User: How can a small helical protein cover an oily patch while also satisfying the charged side chains around it? That is the problem posed by this site on a DUF2293 domain-containing protein from an unclassified Bartonella.

The target sequence is MTTKRNETHSKILTKLFPAIPFIDAEAIKEAVTAKHLRKFPPSIAIWLAAIAYIRHSYTDYDQLRDDGYDRDSALHFVRDSINETLTIWRSSRYLEDDEEQQLI

The starting minibinder is SEEEEKDAPQDFFQYARQDINGGDPNEIMAGLIAVAKESPEFLEKVKELMREMLKKHGEELTPELIAAAREILA

Structure prediction before any mutation:
């Protein structure tokens, strides 16, 4: 029975991304039900689904991979694009690089 | 997709590293335990992060999660 988990996902999503467009929110709520995400706590599952969705929908990530860049390089090049979408959604959380994490 | 399925543990590791100083340690450890059990190809990365979590946040973790982590590390 996943009805309570789905309600939890919706609540987390709205809190995390207060300005997310309806279309994007619906896509993420569908993506988060994937079998491979069920093992994670709900807040983490939502974040993983959201980041994958943004990466493929709002960045050049897929094109970079098709051009031959490895995953880590492609992610590095699109980090600012992902954070730009997160800013538009007014997210409380952003992607940091290793140098920024070191300052904390 | 298949790429998304393979990406989830790697995206989780980035999430975990970013939150290791400011996040919820019990949620991060629960995620590490889950990846270890379901994605053996990432076991060495999981162990690396588990050791760091125990060192930095051991007093914040529940005894049940500590025990599970130590069992995986053994």
């Amino acid at each position: 029975m996943t009805t309570k988990r789905n309600e939890t996902h919706s609540k987390i999503l709205t809190k995390l991304f207060p300005a997310i467009p309806f279309i994007d929110a619906e896509a993420i709520k569908e993506a988060v039900t994937a079998k491979h995400l069920r093992k994670f706590p709900p807040s983490i599952a939502i974040w993983l689904a959201a980041i994958a969705y943004i990466r493929h929908s709002y960045t050049d990530y897929d094109q970079l991979r098709d051009d031959g860049y490895d995953r880590d390089s492609a992610l590095h090049f699109v980090r600012d694009s992902i954070n730009e979408t997160l800013t538009i959604w007014r997210s409380s959380r952003y992607l940091e690089d290793d140098e920024e994490q070191q300052l904390i | 997709s298949e790429e998304e399925e393979k990406d989830a543990p790697q995206d989780f590791f980035q999430y975990a590293r970013q939150d290791i100083n400011g996040g919820d340690p019990n949620e991060i450890m629960a995620g590490l335990i889950a990846v270890a059990k379901e994605s053996p190809e990432f076991l060495e990365k999981v162990k690396e992060l588990m050791r760091e979590m125990l060192k930095k946040h051991g007093e914040e973790l529940t005894p049940e999660l500590i025990a599970a982590a130590r069992e995986i590390l053994a």

Advisor: The target presents hydrophobic F40, I44, W47 and L48, bordered by positive K39, R55, R71 and R93. The binder meets them with its first two helices. All structures and effects on binding here are computed, not measured.

User: What does E3Q/Q14S do to the binder?

Advisor: Predicted binding is about unchanged, so the starting design stays. Binder E3 loses its salt bridge to target R65, and the shorter S14 loses the hydrogen bond to the target's E96 backbone. Both contacts appear dispensable.

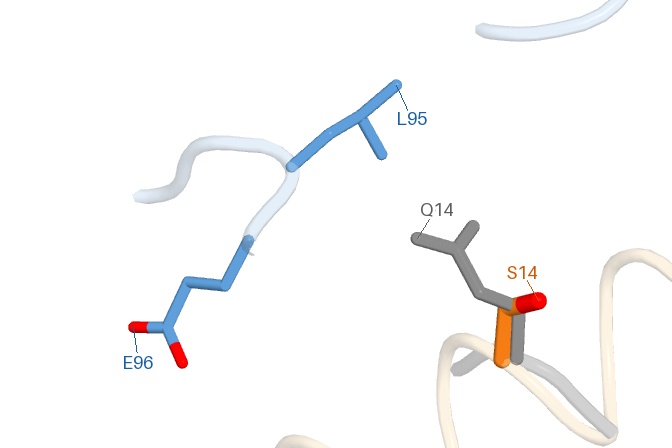
Q14S near target L95 and E96, with the old side chain gray, the new one orange and target residues blue. In every panel, a dashed line is a polar contact in that particular model; the text goes by what most predictions agree on, which may be fewer bonds.

User: And A34V/E38I?

Advisor: This mutant is predicted to bind far worse. Both original residues lie against target K39, with E38 forming a salt bridge. No reliable pose emerges, so crowding by the branched replacements is only a guess.

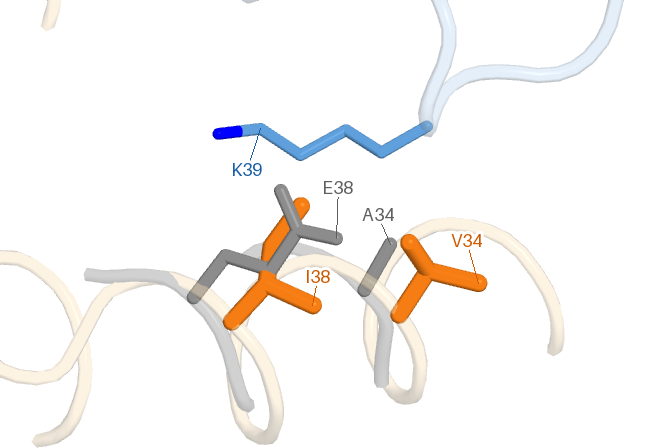
A34V/E38I laid onto the earlier pose, beside target K39.

User: What about Q10L/Y15F?

Advisor: It is predicted to bind more tightly and becomes the best design so far. In the first helix, L10 still rests on target R71, and F15 keeps the tyrosine's contacts with target I44, W47 and R93. Binder A30 and A34 gain packing on target P41 and F40. Less polar side chains may suit these surfaces, including the arginines' hydrocarbon stems, but neither mutation is isolated.

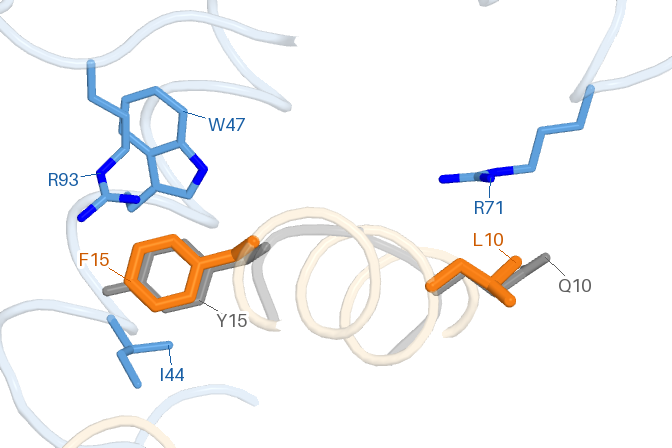
Q10L/Y15F with target I44, W47, R71 and R93.

User: How does A30T/K56R compare with that?

Advisor: Predicted binding holds level, and neither mutation is kept. T30 touches target P41 as alanine did. Binder R56 gains a hydrogen bond to the target's L103 backbone, while binder A34 loses contact with target F40.

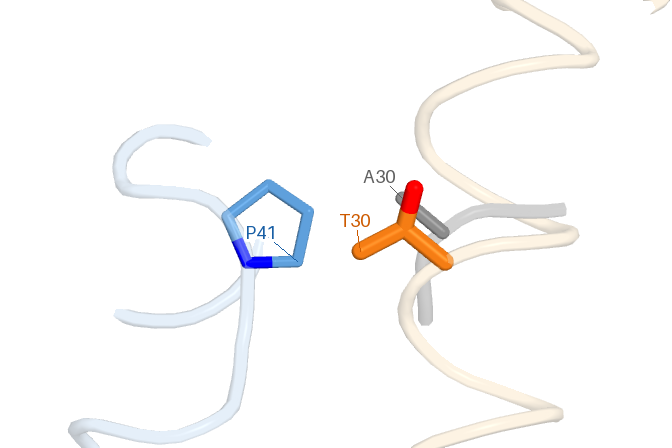
A30T beside target P41.

User: What happens with L10Q/F12M?

Advisor: The pair is predicted to destabilize the complex severely. Binder L10 lay on target R71 and F12 on target F40, I44 and L48, but the mutant has no dependable pose. Since the starting design accommodates Q10, suspicion falls on replacing the rigid ring with flexible methionine.

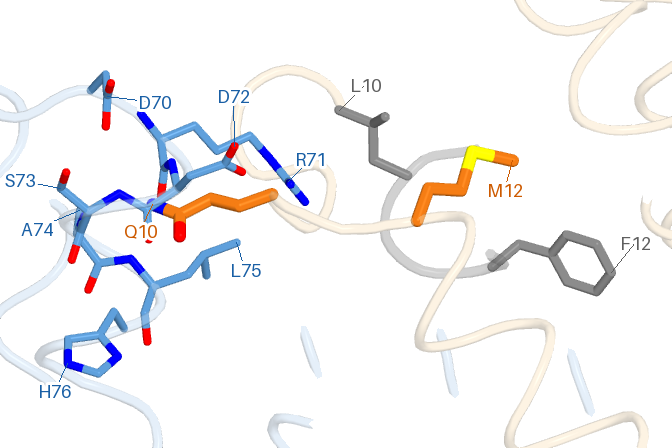
L10Q/F12M laid onto the earlier pose, near target residues D70 through H76.

User: And R17Y/E27Y?

Advisor: Binding is predicted to be weaker. Y17 reaches target L103, while Y27, in the second helix, lies on target P41 but lacks the glutamate's hydrogen bond to target S43. The added packing may not repay that polar loss.

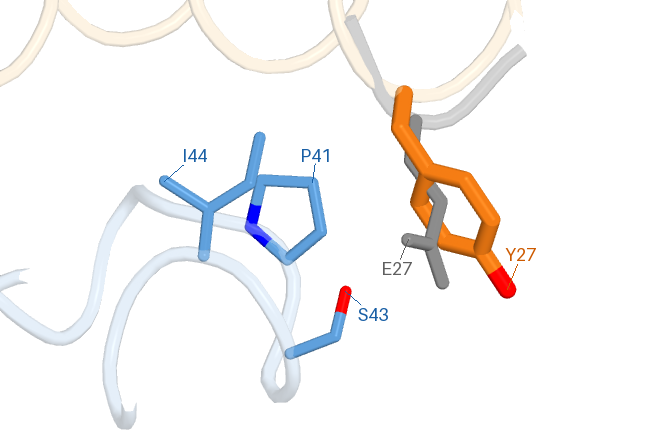
E27Y with target P41, S43 and I44.

User: What does D19E/E41G do?

Advisor: It is predicted to stabilize the complex, making it the best design so far. Binder E19 retains the salt bridge to target R93, perhaps reaching more comfortably with its extra carbon. Binder position 41, in a loop, has no lasting target contact either way, so the contacts do not settle which mutation helps.

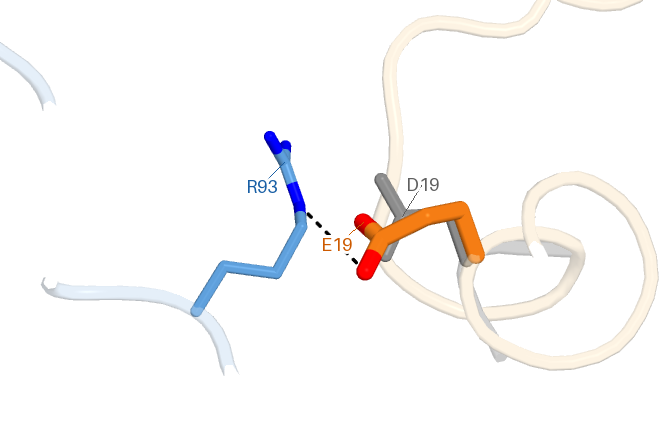
D19E beside target R93.

User: What about D7S/F12Y?

Advisor: This one is predicted to bind much more weakly. Serine gives up D7's salt bridges to target R55 and R71. Y12 still meets target F40, I44 and L48, but brings a hydroxyl into oily surroundings. Either change could be costly.

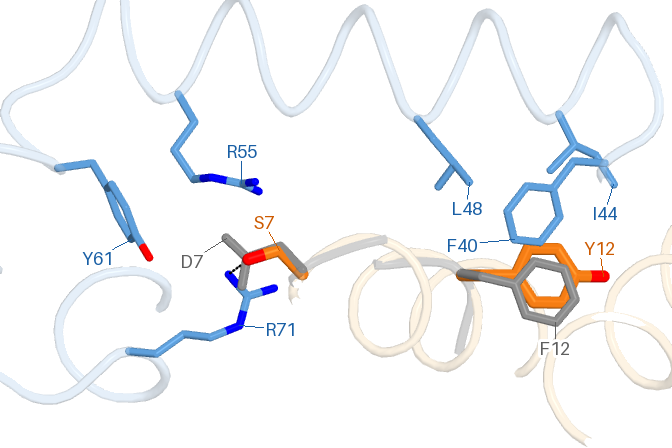
D7S/F12Y with target F40, I44, L48, R55 and R71.

User: And E19Q/V35A?

Advisor: It is predicted to bind about equally well and is not adopted. The salt bridges from binder E19 to target R93 and binder E38 to target K39 disappear, while A35 still touches target F40. New packing by binder E27 on target I44 and binder K37 on target K39 may compensate.

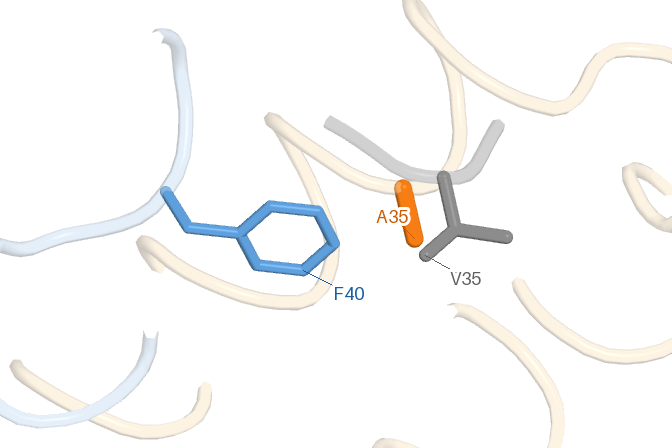
V35A beside target F40.

User: How does A8I/Q18K fare?

Advisor: It is predicted to bind worse. I8 adds packing on target H36, L37 and F40. K18 forms a salt bridge with target E96 but loses glutamine's hydrogen bonds to the target backbone at Y94 and E96. That amide may fit the loop better than a charge does, or isoleucine may crowd its neighbors.

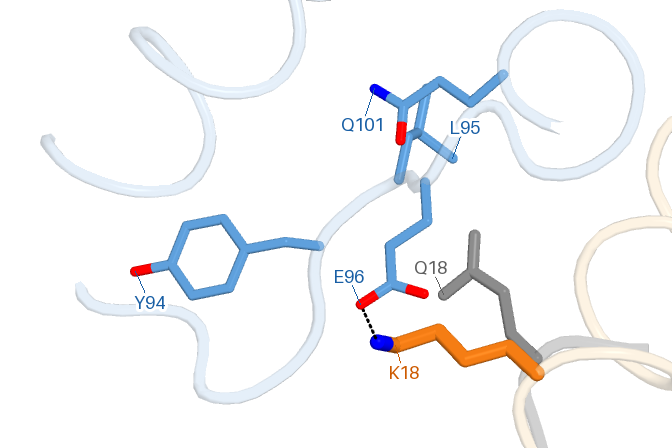
Q18K with target Y94, L95, E96 and Q101.

User: What about E5G/D11Y?

Advisor: The complex is predicted to be greatly destabilized. G5 scarcely reaches target H36, where glutamate packed, and Y11 leans on target R55 in place of salt bridges to R55 and R71. Binder L10 and F12 also lose target R71 and L48, respectively, despite new contacts elsewhere. Lost charge pairing plausibly shifts the helix, and glycine may loosen it.

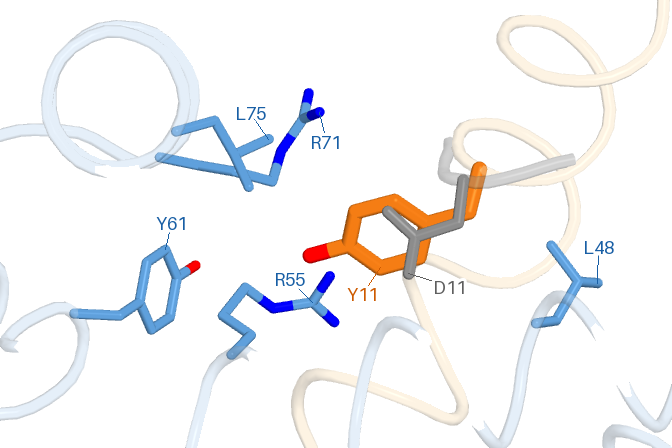
D11Y with target L48, R55, Y61, R71 and L75.

User: And E19G/E52R?

Advisor: The prediction is for weaker binding. G19 abandons target R93, and binder R52 only grazes target I104. Because the Q19 mutant held level without the salt bridge, glycine's missing side chain or poor helix propensity may matter more than charge, though R52 could contribute.

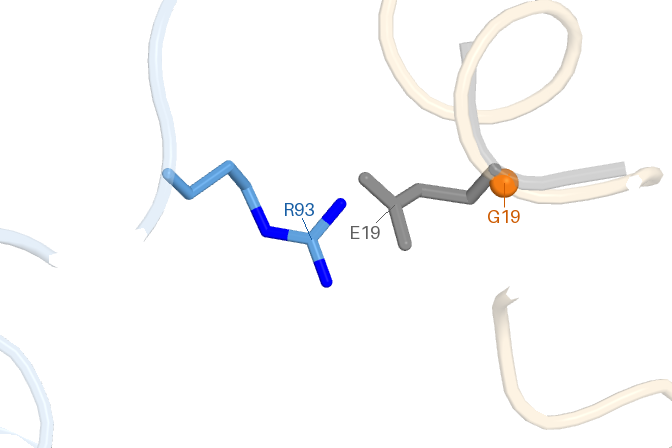
E19G beside target R93.

User: What does P9I/K56R do?

Advisor: This mutant is predicted to bind better and is now the best design so far. I9 only brushes target K39, and binder R56 makes no stable contact. Binder E5 gains a salt bridge to target K39. Binder D7 gains a backbone hydrogen bond with target R71 but loses its packing there and its salt bridge to target R55, while binder A30 leaves target P41. Removing proline may let the first helix settle differently, though that is an inference.

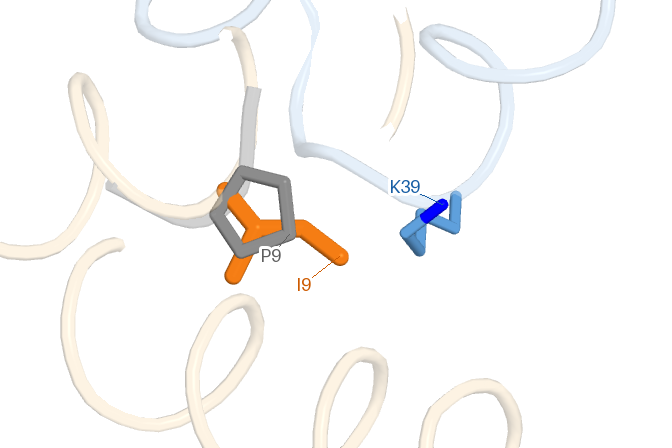
P9I near target K39.

User: What about F15Y/R17N?

Advisor: No real change in binding is predicted, so the pair is left out. Y15 keeps the contacts with target I44, W47 and R93, and N17 touches target L103. This aromatic position apparently tolerates a hydroxyl.

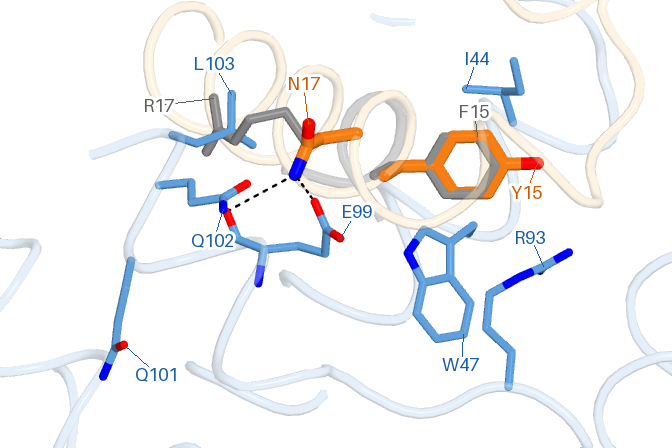
F15Y/R17N with target I44, W47, R93 and L103.

User: And F15Y/R17L?

Advisor: Predicted binding is again similar, and the best design so far stands. Y15 packs as before, and L17 meets target L103. Polar or oily, a residue reaching this end of the target seems to add little.

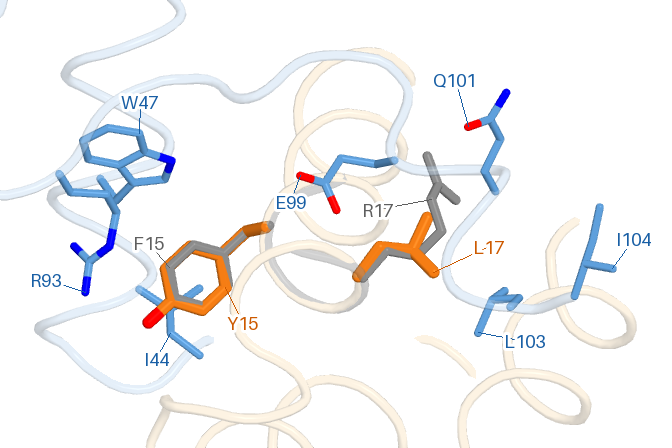
F15Y/R17L with target I44, W47, R93, L103 and I104.

User: How about D7Q/F12Y?

Advisor: It is predicted to bind far more weakly. Q7 hydrogen-bonds to target R71 but cannot form a salt bridge, and Y12 again lies on target F40, I44 and L48. Both Y12 mutants also remove the charge at binder position 7, so the two effects cannot be separated.

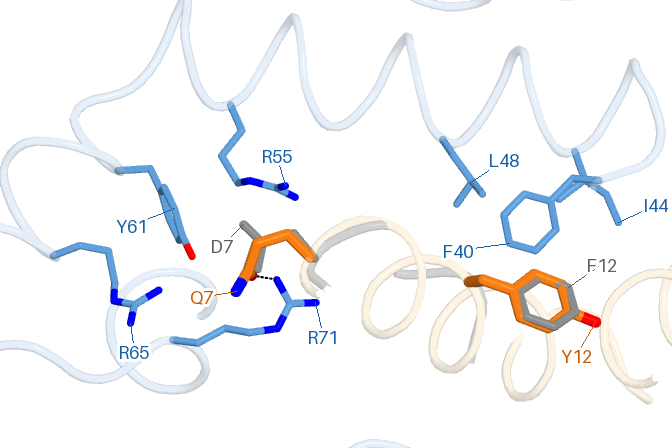
D7Q/F12Y with target F40, I44, L48, R55 and R71.

User: What happens with I9F/E38L?

Advisor: Predicted binding stays much the same, and neither mutation is carried forward. F9 packs on target F40, and L38 on target H36 and K39, while binder A30 and A34 regain target P41 and F40. Binder positions 5 and 38 both lose salt bridges to target K39, so packing can apparently stand in for charge here.

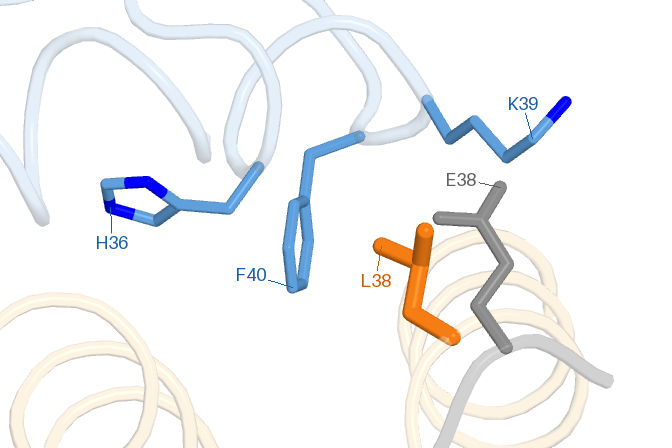
E38L with target H36, K39 and F40.

User: Which design is best overall?

Advisor: The one carrying P9I/Q10L/Y15F/D19E/E41G/K56R, which has a confidently modelled interface and is predicted to bind far more tightly than the start.

Its sequence is SEEEEKDAILDFFQFARQEINGGDPNEIMAGLIAVAKESPGFLEKVKELMREMLKRHGEELTPELIAAAREILA

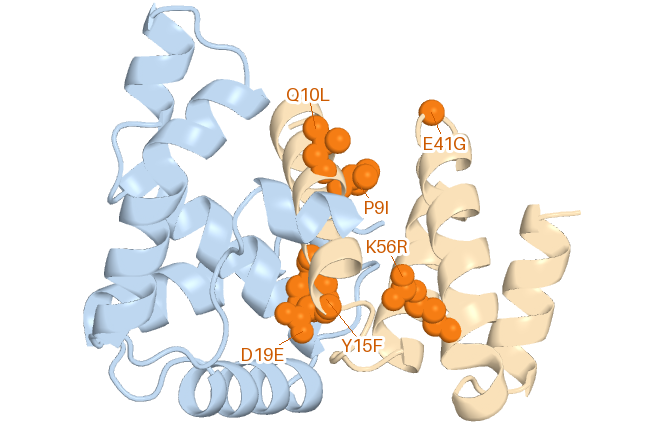
The final complex, with the target pale blue, the binder pale orange and side chains that differ from the start as orange spheres.

User: What does this target want from a binder?

Advisor: The predictions favor a first helix with aromatic rings flanked by acids: F12 on target F40, I44 and L48, phenylalanine or tyrosine at 15 on target I44, W47 and R93, and D7 and D11 facing the target's R55/R71 pair. They also favor leucine at 10 against target R71, isoleucine or phenylalanine at 9, Q18 bonding to the target's loop backbone, and glutamate or glutamine at 19 near target R93.

In the second helix, they favor E27 by target S43 and a small residue at 34, while 35 and 38 allow some variation. Since mutations come in pairs, these individual preferences remain inferences. The main things to avoid are replacing F12, removing the acids at 7 or 11, putting glycine in the first helix, and trading hydrogen bonds for bulk.